The starting design is an antibody Fv directed at the tRNA threonylcarbamoyladenosine biosynthesis protein TsaE from Bacteroidota. All structures and binding effects described here are computed, and experiments would be needed to confirm them.

Target sequence: MMIVFRTSHLGELDHTASLMLSAFPNHRIFAVEGPIGSGKTTLIKAFCQTLQIYDKVSSPTFSIINVYESPQGLVYHFDLYRLNDMAEFIATGAMEHLESGAYCFIEWPNKALEILPHETIIIKINVEDDGARIYEMEPLPERTHKLR

Starting design, numbered sequentially along each chain: VH: EVQLQQSGPELVQPGASVKISCKTSGYGSSILVSHWVKQSHGKSLEWIGGIFALRNLISYKQSFKDKATLTVDKSSSTAYMELNSLTSEDSAVYYCATILMKYWGQGTLVTVSA VL: DILLTQSPAILSVSPGERVSFSCRASQSIDDELHWFQQRINGSPRLLIEYATTLASGIPSRFSGSGSGTDFTLTINSVESEDIADYYCQQSYDFPYTFGSGTKLEIK

Computed backbone of the complex, before any changes:
Amino acid sequence: MMIVFRTSHLGELDHTASLMLSAFPNHRIFAVEGPIGSGKTTLIKAFCQTLQIYDKVSSPTFSIINVYESPQGLVYHFDLYRLNDMAEFIATGAMEHLESGAYCFIEWPNKALEILPHETIIIKINVEDDGARIYEMEPLPERTHKLR
Amino acid sequence: EVQLQQSGPELVQPGASVKISCKTSGYGSSILVSHWVKQSHGKSLEWIGGIFALRNLISYKQSFKDKATLTVDKSSSTAYMELNSLTSEDSAVYYCATILMKYWGQGTLVTVSA
Amino acid sequence: DILLTQSPAILSVSPGERVSFSCRASQSIDDELHWFQQRINGSPRLLIEYATTLASGIPSRFSGSGSGTDFTLTINSVESEDIADYYCQQSYDFPYTFGSGTKLEIK
Repeated sequence: MMIVFRTSHLGELDHTASLMLSAFPNHRIFAVEGPIGSGKTTLIKAFCQTLQIYDKVSSPTFSIINVYESPQGLVYHFDLYRLNDMAEFIATGAMEHLESGAYCFIEWPNKALEILPHETIIIKINVEDDGARIYEMEPLPERTHKLR
Repeated sequence: EVQLQQSGPELVQPGASVKISCKTSGYGSSILVSHWVKQSHGKSLEWIGGIFALRNLISYKQSFKDKATLTVDKSSSTAYMELNSLTSEDSAVYYCATILMKYWGQGTLVTVSA
Repeated sequence: DILLTQSPAILSVSPGERVSFSCRASQSIDDELHWFQQRINGSPRLLIEYATTLASGIPSRFSGSGSGTDFTLTINSVESEDIADYYCQQSYDFPYTFGSGTKLEIK
């Protein structure tokens, strides 16, 4: 089941992000896919605002993982763009975070597709010619190859 | 440091079954992804299938779907492949490999004698 | 199934020469193309992941390029230890597939 959201401009994003999380109320792992400059980190910042996270949210390019506090517990933010060694990633305890039941937001998920939990929601960001964003949300396939 | 250790070579009769083991060390306590690859003598590599534990997924190449059975024992960090109803065409070296086939076992030679 | 076509089947070069290996996919696979080396009696060894990323521990004389359907592995100065078979492999879609390989020989 695919659910689609659209924003015409950045001012709509905080409300739209709240609706996006509400559409999948029993899911905690969201993998965000899109080209450079599509707004992946900006979307994750809006999700964090919905979760009442007031830490500075930025992409964890070098640390690979940022951890934030919310009233509901810890929230994990991954950026896999610079990941060179999956064994190093596993050694950080990342798998325990993905299995913890905490919210996890993953940028650049393609290097981790083999290890994403089956309950992961994939978010694809498409940028239209007028600058509008289309957010396509759907569950990771259970039995077949990755979605395109 | 990740290491994969496979069980030793097998010499078996046609029609028999064989179960190859692949023990992974260096990846904490969990085995997450296990790939299996066949290489017949003098031939290219052929993906048999893989287990993607967190995805709850076992995927097989169609030609191996009735030949191979892949399992994992998480408590021992060991992956297994069982090959059934062996024929001479199954004689090959079989490899296991990790996530994205980054690390490989040493290979297990299976020889099916006439 | 995604077919990977490698050419040529055999490359024969002198030490110190630059050599390139070709892999063509039957459909676009974005950057999900990986290169492996296999020396005689050895296990495959990952050289390049995601078309261009040098794997940990691999000498810098190896590089990868391409996207979509056309991919190239390059050794900028061949050494005698590079005698091996070279395979491309895609992870874009199941089943994962390998090319037929290119054998590198040193004159």

The Fv centres on target E114, which hydrogen-bonds to heavy-chain H35, the heavy-chain L100 backbone and light-chain Y96. Heavy-chain Y27, L32 and I99 cover a nonpolar patch formed by target M86, A87, I90, M95 and I115. CDR-H2 lies along the loop around target H118, and CDR-L3 meets the target's C-terminal tail. This design is the first baseline.

## Step 1: Two glutamates

Heavy-chain K102E/light-chain F94E is predicted to bind far worse and is discarded. In the baseline, K102 forms a salt bridge with target D85, and F94 rests against target H145. The variant cannot be placed reliably on the target, so its contacts and the share of each mutation are unknown.

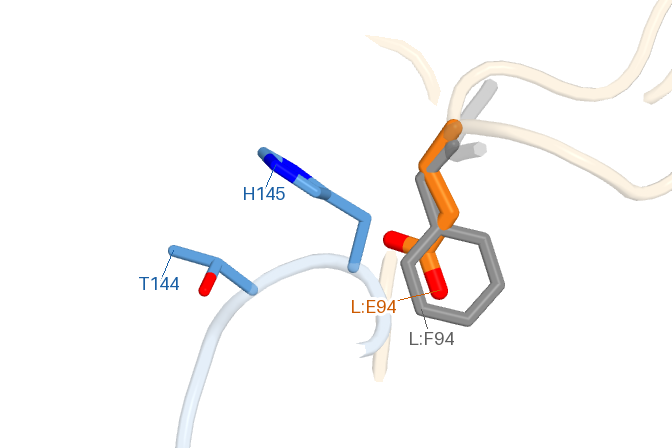
Light-chain F94E is overlaid on the baseline pose near target T144 and H145, with the old side chain gray, the new one orange and target residues blue. Each close-up shows one of several predicted models, with close polar atoms joined by dashes; a bond that most other predictions lack is treated as absent in the text.

## Step 2: Heavy-chain positions 52 and 100

With heavy-chain F52L/L100F, predicted affinity is much lower, and the baseline stands. Both original residues flank target E114, and L100 also bonds to it through its backbone. No dependable binding mode emerges. Shrinking one neighbour while enlarging another may distort the fit around the glutamate.

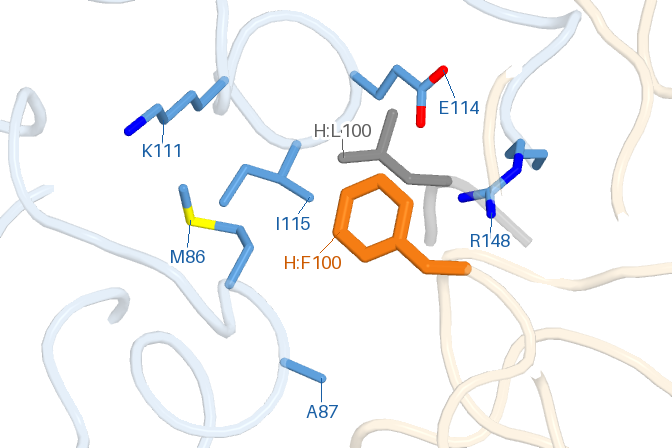
Heavy-chain L100F is shown with target M86, K111, E114 and I115.

## Step 3: Glutamine in CDR-H2

Heavy-chain R55Q is predicted to be harmful and is not kept. Arginine hydrogen-bonds to the target backbone at L113 and P141 and touches target E114 and L140. Glutamine bonds to the backbone of target L113, E114 and L116, all in one loop. The shorter side chain probably loses by no longer bridging to the tail.

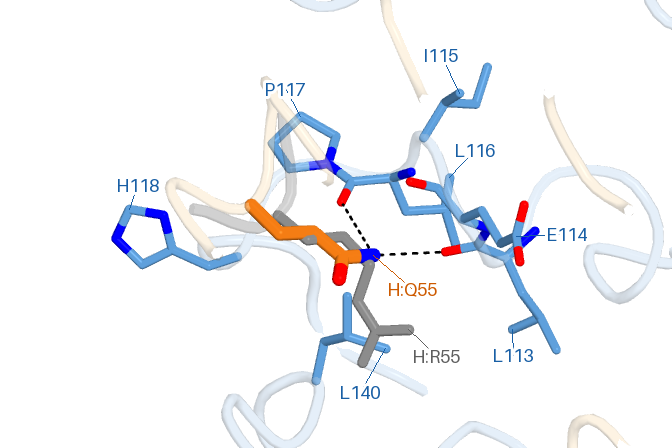
Heavy-chain R55Q is shown with target L113 through H118 and L140.

## Step 4: Arginine in CDR-L3

Light-chain Y96R lowers predicted affinity sharply and is dropped. Tyrosine lies against target E114 and hydrogen-bonds to it. Arginine could in principle pair with that carboxylate, but the variant has no credible docked position. A flexible, charged side chain seems a poor substitute for the ring.

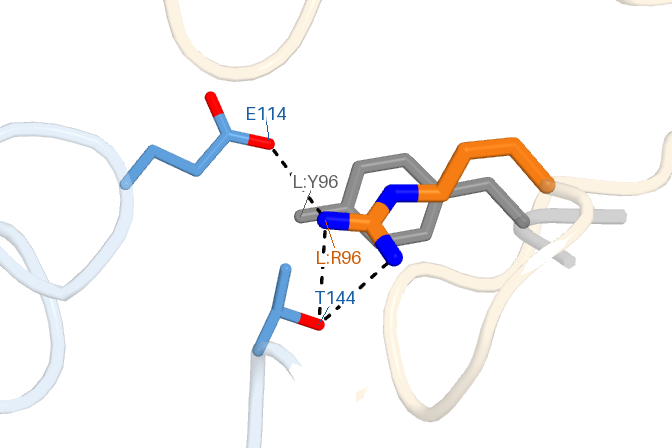
Light-chain Y96R is shown with target E114 and T144.

## Step 5: Tyrosine in CDR-H2

Heavy-chain R55Y is predicted to bind much worse, so arginine stays. The new contacts cannot be assigned with confidence. Like glutamine, tyrosine lacks arginine's combination of flexible reach and multiple hydrogen-bond donors, which may be needed to span the backbones of target L113 and P141.

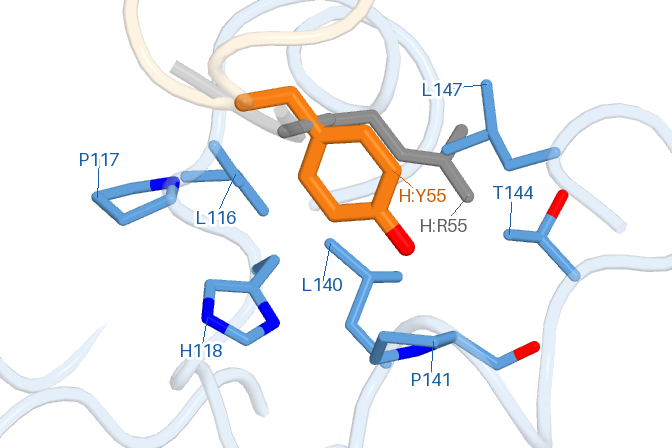
Heavy-chain R55Y is shown with target L116, H118, L140 and P141.

## Step 6: Threonine in CDR-H1

Predicted affinity is far lower for heavy-chain V33T, which is set aside. Valine presses against target E114, whereas the threonine variant yields no trustworthy complex. The two side chains have nearly the same shape, suggesting that this position needs a nonpolar surface despite its charged neighbour.

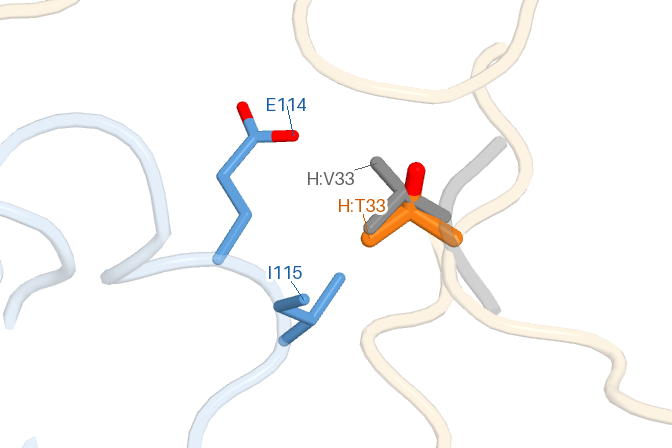
Heavy-chain V33T is shown with target E114 and I115.

## Step 7: Heavy-chain positions 32 and 57

Heavy-chain L32V/L57P is predicted to be very harmful and is discarded. L32 fits among target I90, M95 and I115, while L57 touches target R143. Valine may fall short of the nonpolar patch, and proline may bend CDR-H2. The variant's placement is uncertain, and neither mutation is tested alone.

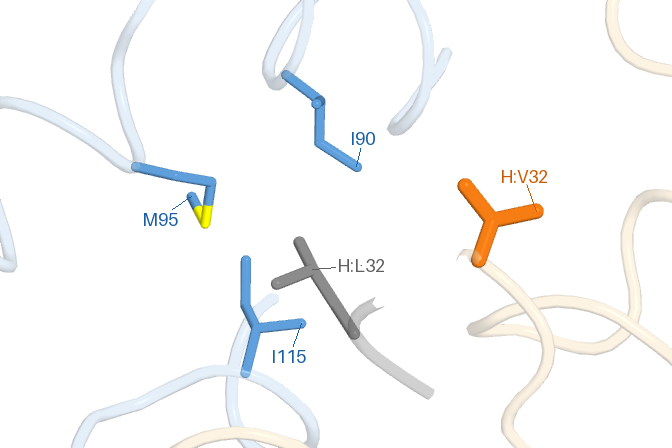
Heavy-chain L32V is overlaid on the baseline pose near target I90, M95 and I115.

## Step 8: Light-chain positions 53 and 94

Light-chain T53K/F94L is predicted to be harmless but offers no clear gain, so the baseline stands. T53 only grazes target N84, and the lysine sits near the like charge of target K111. Position 94 trades target H145 for L147, which heavy-chain F52 and R55 now also contact. These tail contacts may offset any repulsion.

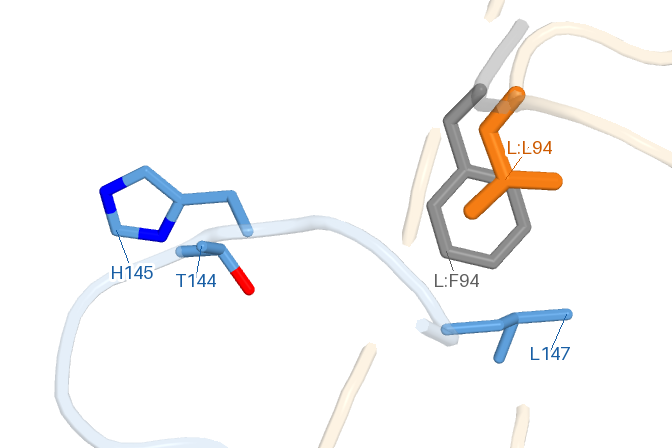
Light-chain F94L is shown with target T144, H145 and L147.

## Step 9: Heavy-chain positions 57 and 99

Heavy-chain L57Y/I99H is predicted to bind far worse and is not kept. The original leucine meets target R143, and the isoleucine meets target M86 and I115. A polar histidine may suit that nonpolar surface poorly, but the bulkier tyrosine could also contribute, and there is no reliable structure to distinguish them.

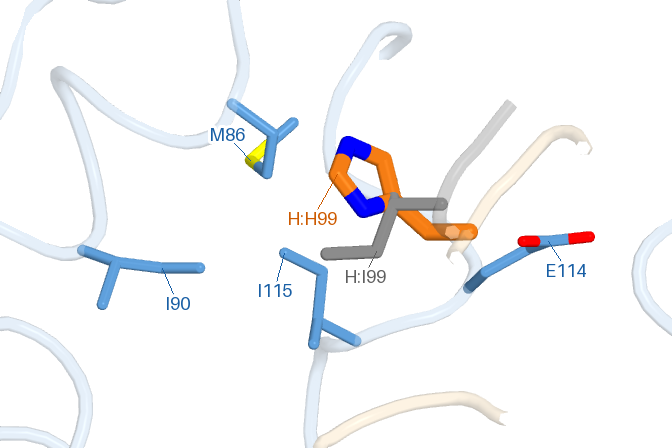
Heavy-chain I99H is shown with target M86, I90, E114 and I115.

## Step 10: Phenylalanine in CDR-L3

Light-chain Y96F leaves predicted affinity about the same, and tyrosine is retained. Without its hydroxyl, the ring gives up target E114 and touches target L147. Light-chain Y92 and D93 and heavy-chain R55 gain hydrogen bonds to the tail, which may compensate. Set beside Y96R, this suggests that the ring matters more than the hydroxyl.

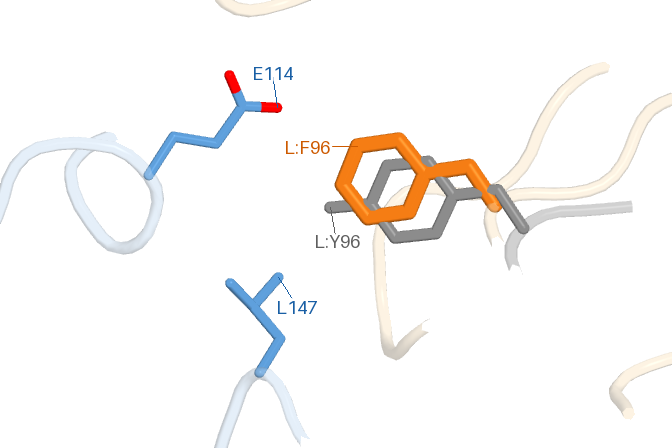
Light-chain Y96F is shown with target E114 and L147.

## Step 11: Leucine in CDR-H3

With heavy-chain M101L, predicted affinity is higher, and the variant becomes the baseline. Neither residue makes lasting contact with the target, so direct contacts do not explain the gain. Elsewhere, heavy-chain R55 reaches target L116, and light-chain Y92 and D93 form hydrogen bonds to target R148 and L147, respectively. The branched, less flexible leucine may help position the binding loops.

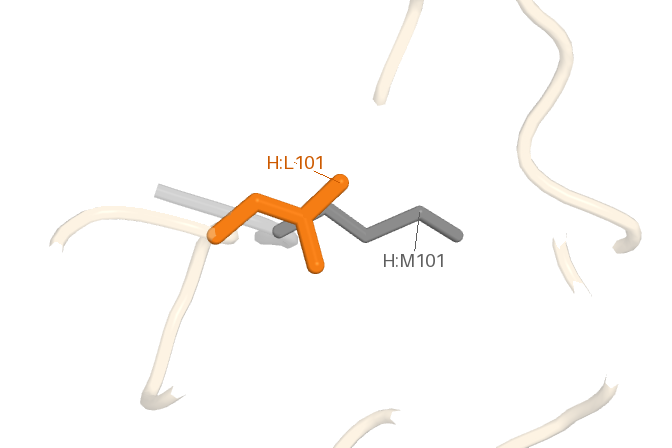
Heavy-chain M101L is shown with no target residue near enough to draw.

## Step 12: CDR-H2 and CDR-L2

Heavy-chain L54R/light-chain T52S is predicted to bind better and joins M101L in the baseline. Arginine preserves the leucine's contacts with target E99 and I115 and its backbone hydrogen bond to target H118. It adds a salt bridge to E99 and touches target M95, while heavy-chain S59 gains a bond to the target T144 backbone. Light-chain position 52 has no persistent target contact before or after. Arginine, with its nonpolar stem and charged tip, is the likelier contributor, although no variant isolates it.

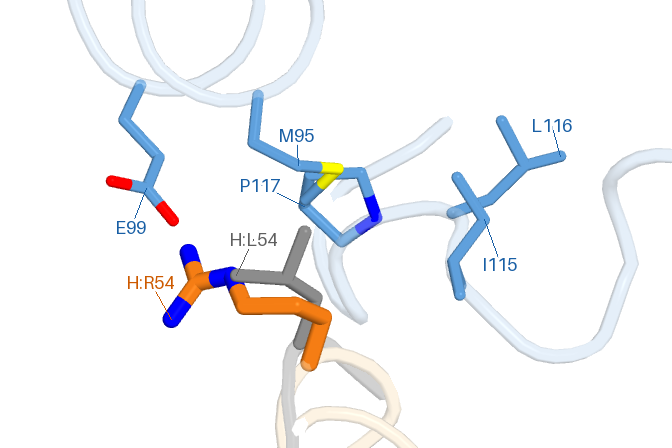
Heavy-chain L54R is shown with target M95, E99 and I115.

## Step 13: CDR-H3 and CDR-L3

Heavy-chain K102E/light-chain F94L gives much lower predicted affinity and is dropped. In this baseline, K102 only brushes target D85; the glutamate contacts D85 and bonds to the target M86 backbone. F94 spans target H145, K146 and L147, whereas leucine keeps only H145. Heavy-chain R54 also loses its backbone bond to target H118. Since F94L was tolerated in step 8, the loss may depend on the combination or the changed baseline.

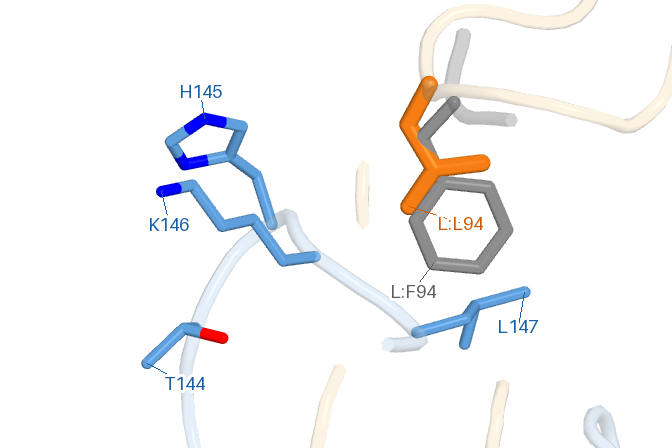
Light-chain F94L is shown with target T144 through L147.

## Step 14: Heavy-chain positions 53 and 102

Heavy-chain A53L/K102E is predicted to be roughly neutral and is not carried forward. Neither residue at position 53 engages the target consistently. The glutamate lies near the like charge of target D85 but hydrogen-bonds to the backbone of target M86 and A87. Heavy-chain Y103 gains a bond to D85, while heavy-chain S59 and light-chain D93 lose theirs to the tail. These changes appear to balance, so charge repulsion alone is unlikely to explain steps 1 and 13.

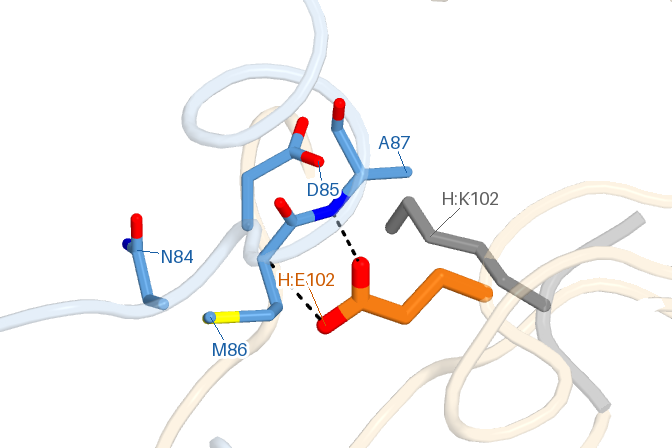
Heavy-chain K102E is shown with target N84 through A87.

## The resulting design

The best design carries heavy-chain L54R/M101L and light-chain T52S. It is predicted to bind far better than the start, with moderate confidence in the modelled interface.

Final design: VH: EVQLQQSGPELVQPGASVKISCKTSGYGSSILVSHWVKQSHGKSLEWIGGIFARRNLISYKQSFKDKATLTVDKSSSTAYMELNSLTSEDSAVYYCATILLKYWGQGTLVTVSA VL: DILLTQSPAILSVSPGERVSFSCRASQSIDDELHWFQQRINGSPRLLIEYASTLASGIPSRFSGSGSGTDFTLTINSVESEDIADYYCQQSYDFPYTFGSGTKLEIK

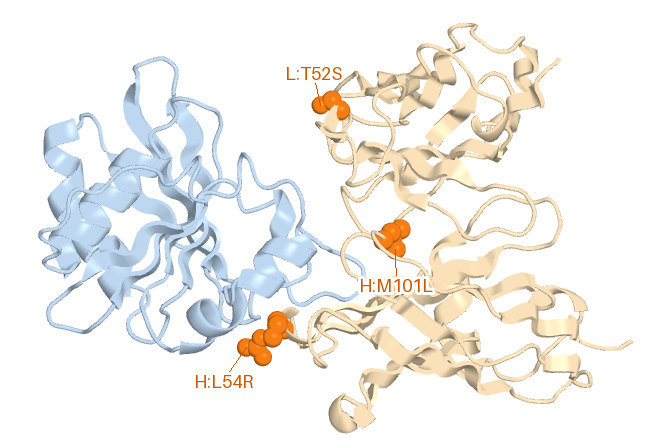
The whole complex is shown with the target pale blue, the binder pale orange and the mutated side chains as orange spheres.

The predictions favor a close fit around target E114, built from heavy-chain V33, H35, F52 and L100, with an aromatic ring at light-chain position 96. They favor keeping aliphatic heavy-chain L32 and I99 on the nonpolar patch and light-chain F94 along the tail. In CDR-H2, the preferred design has arginine at position 54 to pair with target E99 and at position 55 to bridge separate stretches of target backbone. Leucine is preferred at heavy-chain position 101, outside the direct contacts.

The predictions disfavor threonine at heavy-chain position 33, glutamine or tyrosine at heavy-chain position 55, and arginine at light-chain position 96. Paired mutations that reshape the surroundings of target E114, alter the nonpolar contacts together with heavy-chain L57, or replace both heavy-chain K102 and light-chain F94 are also predicted to be harmful, although their individual contributions remain unresolved.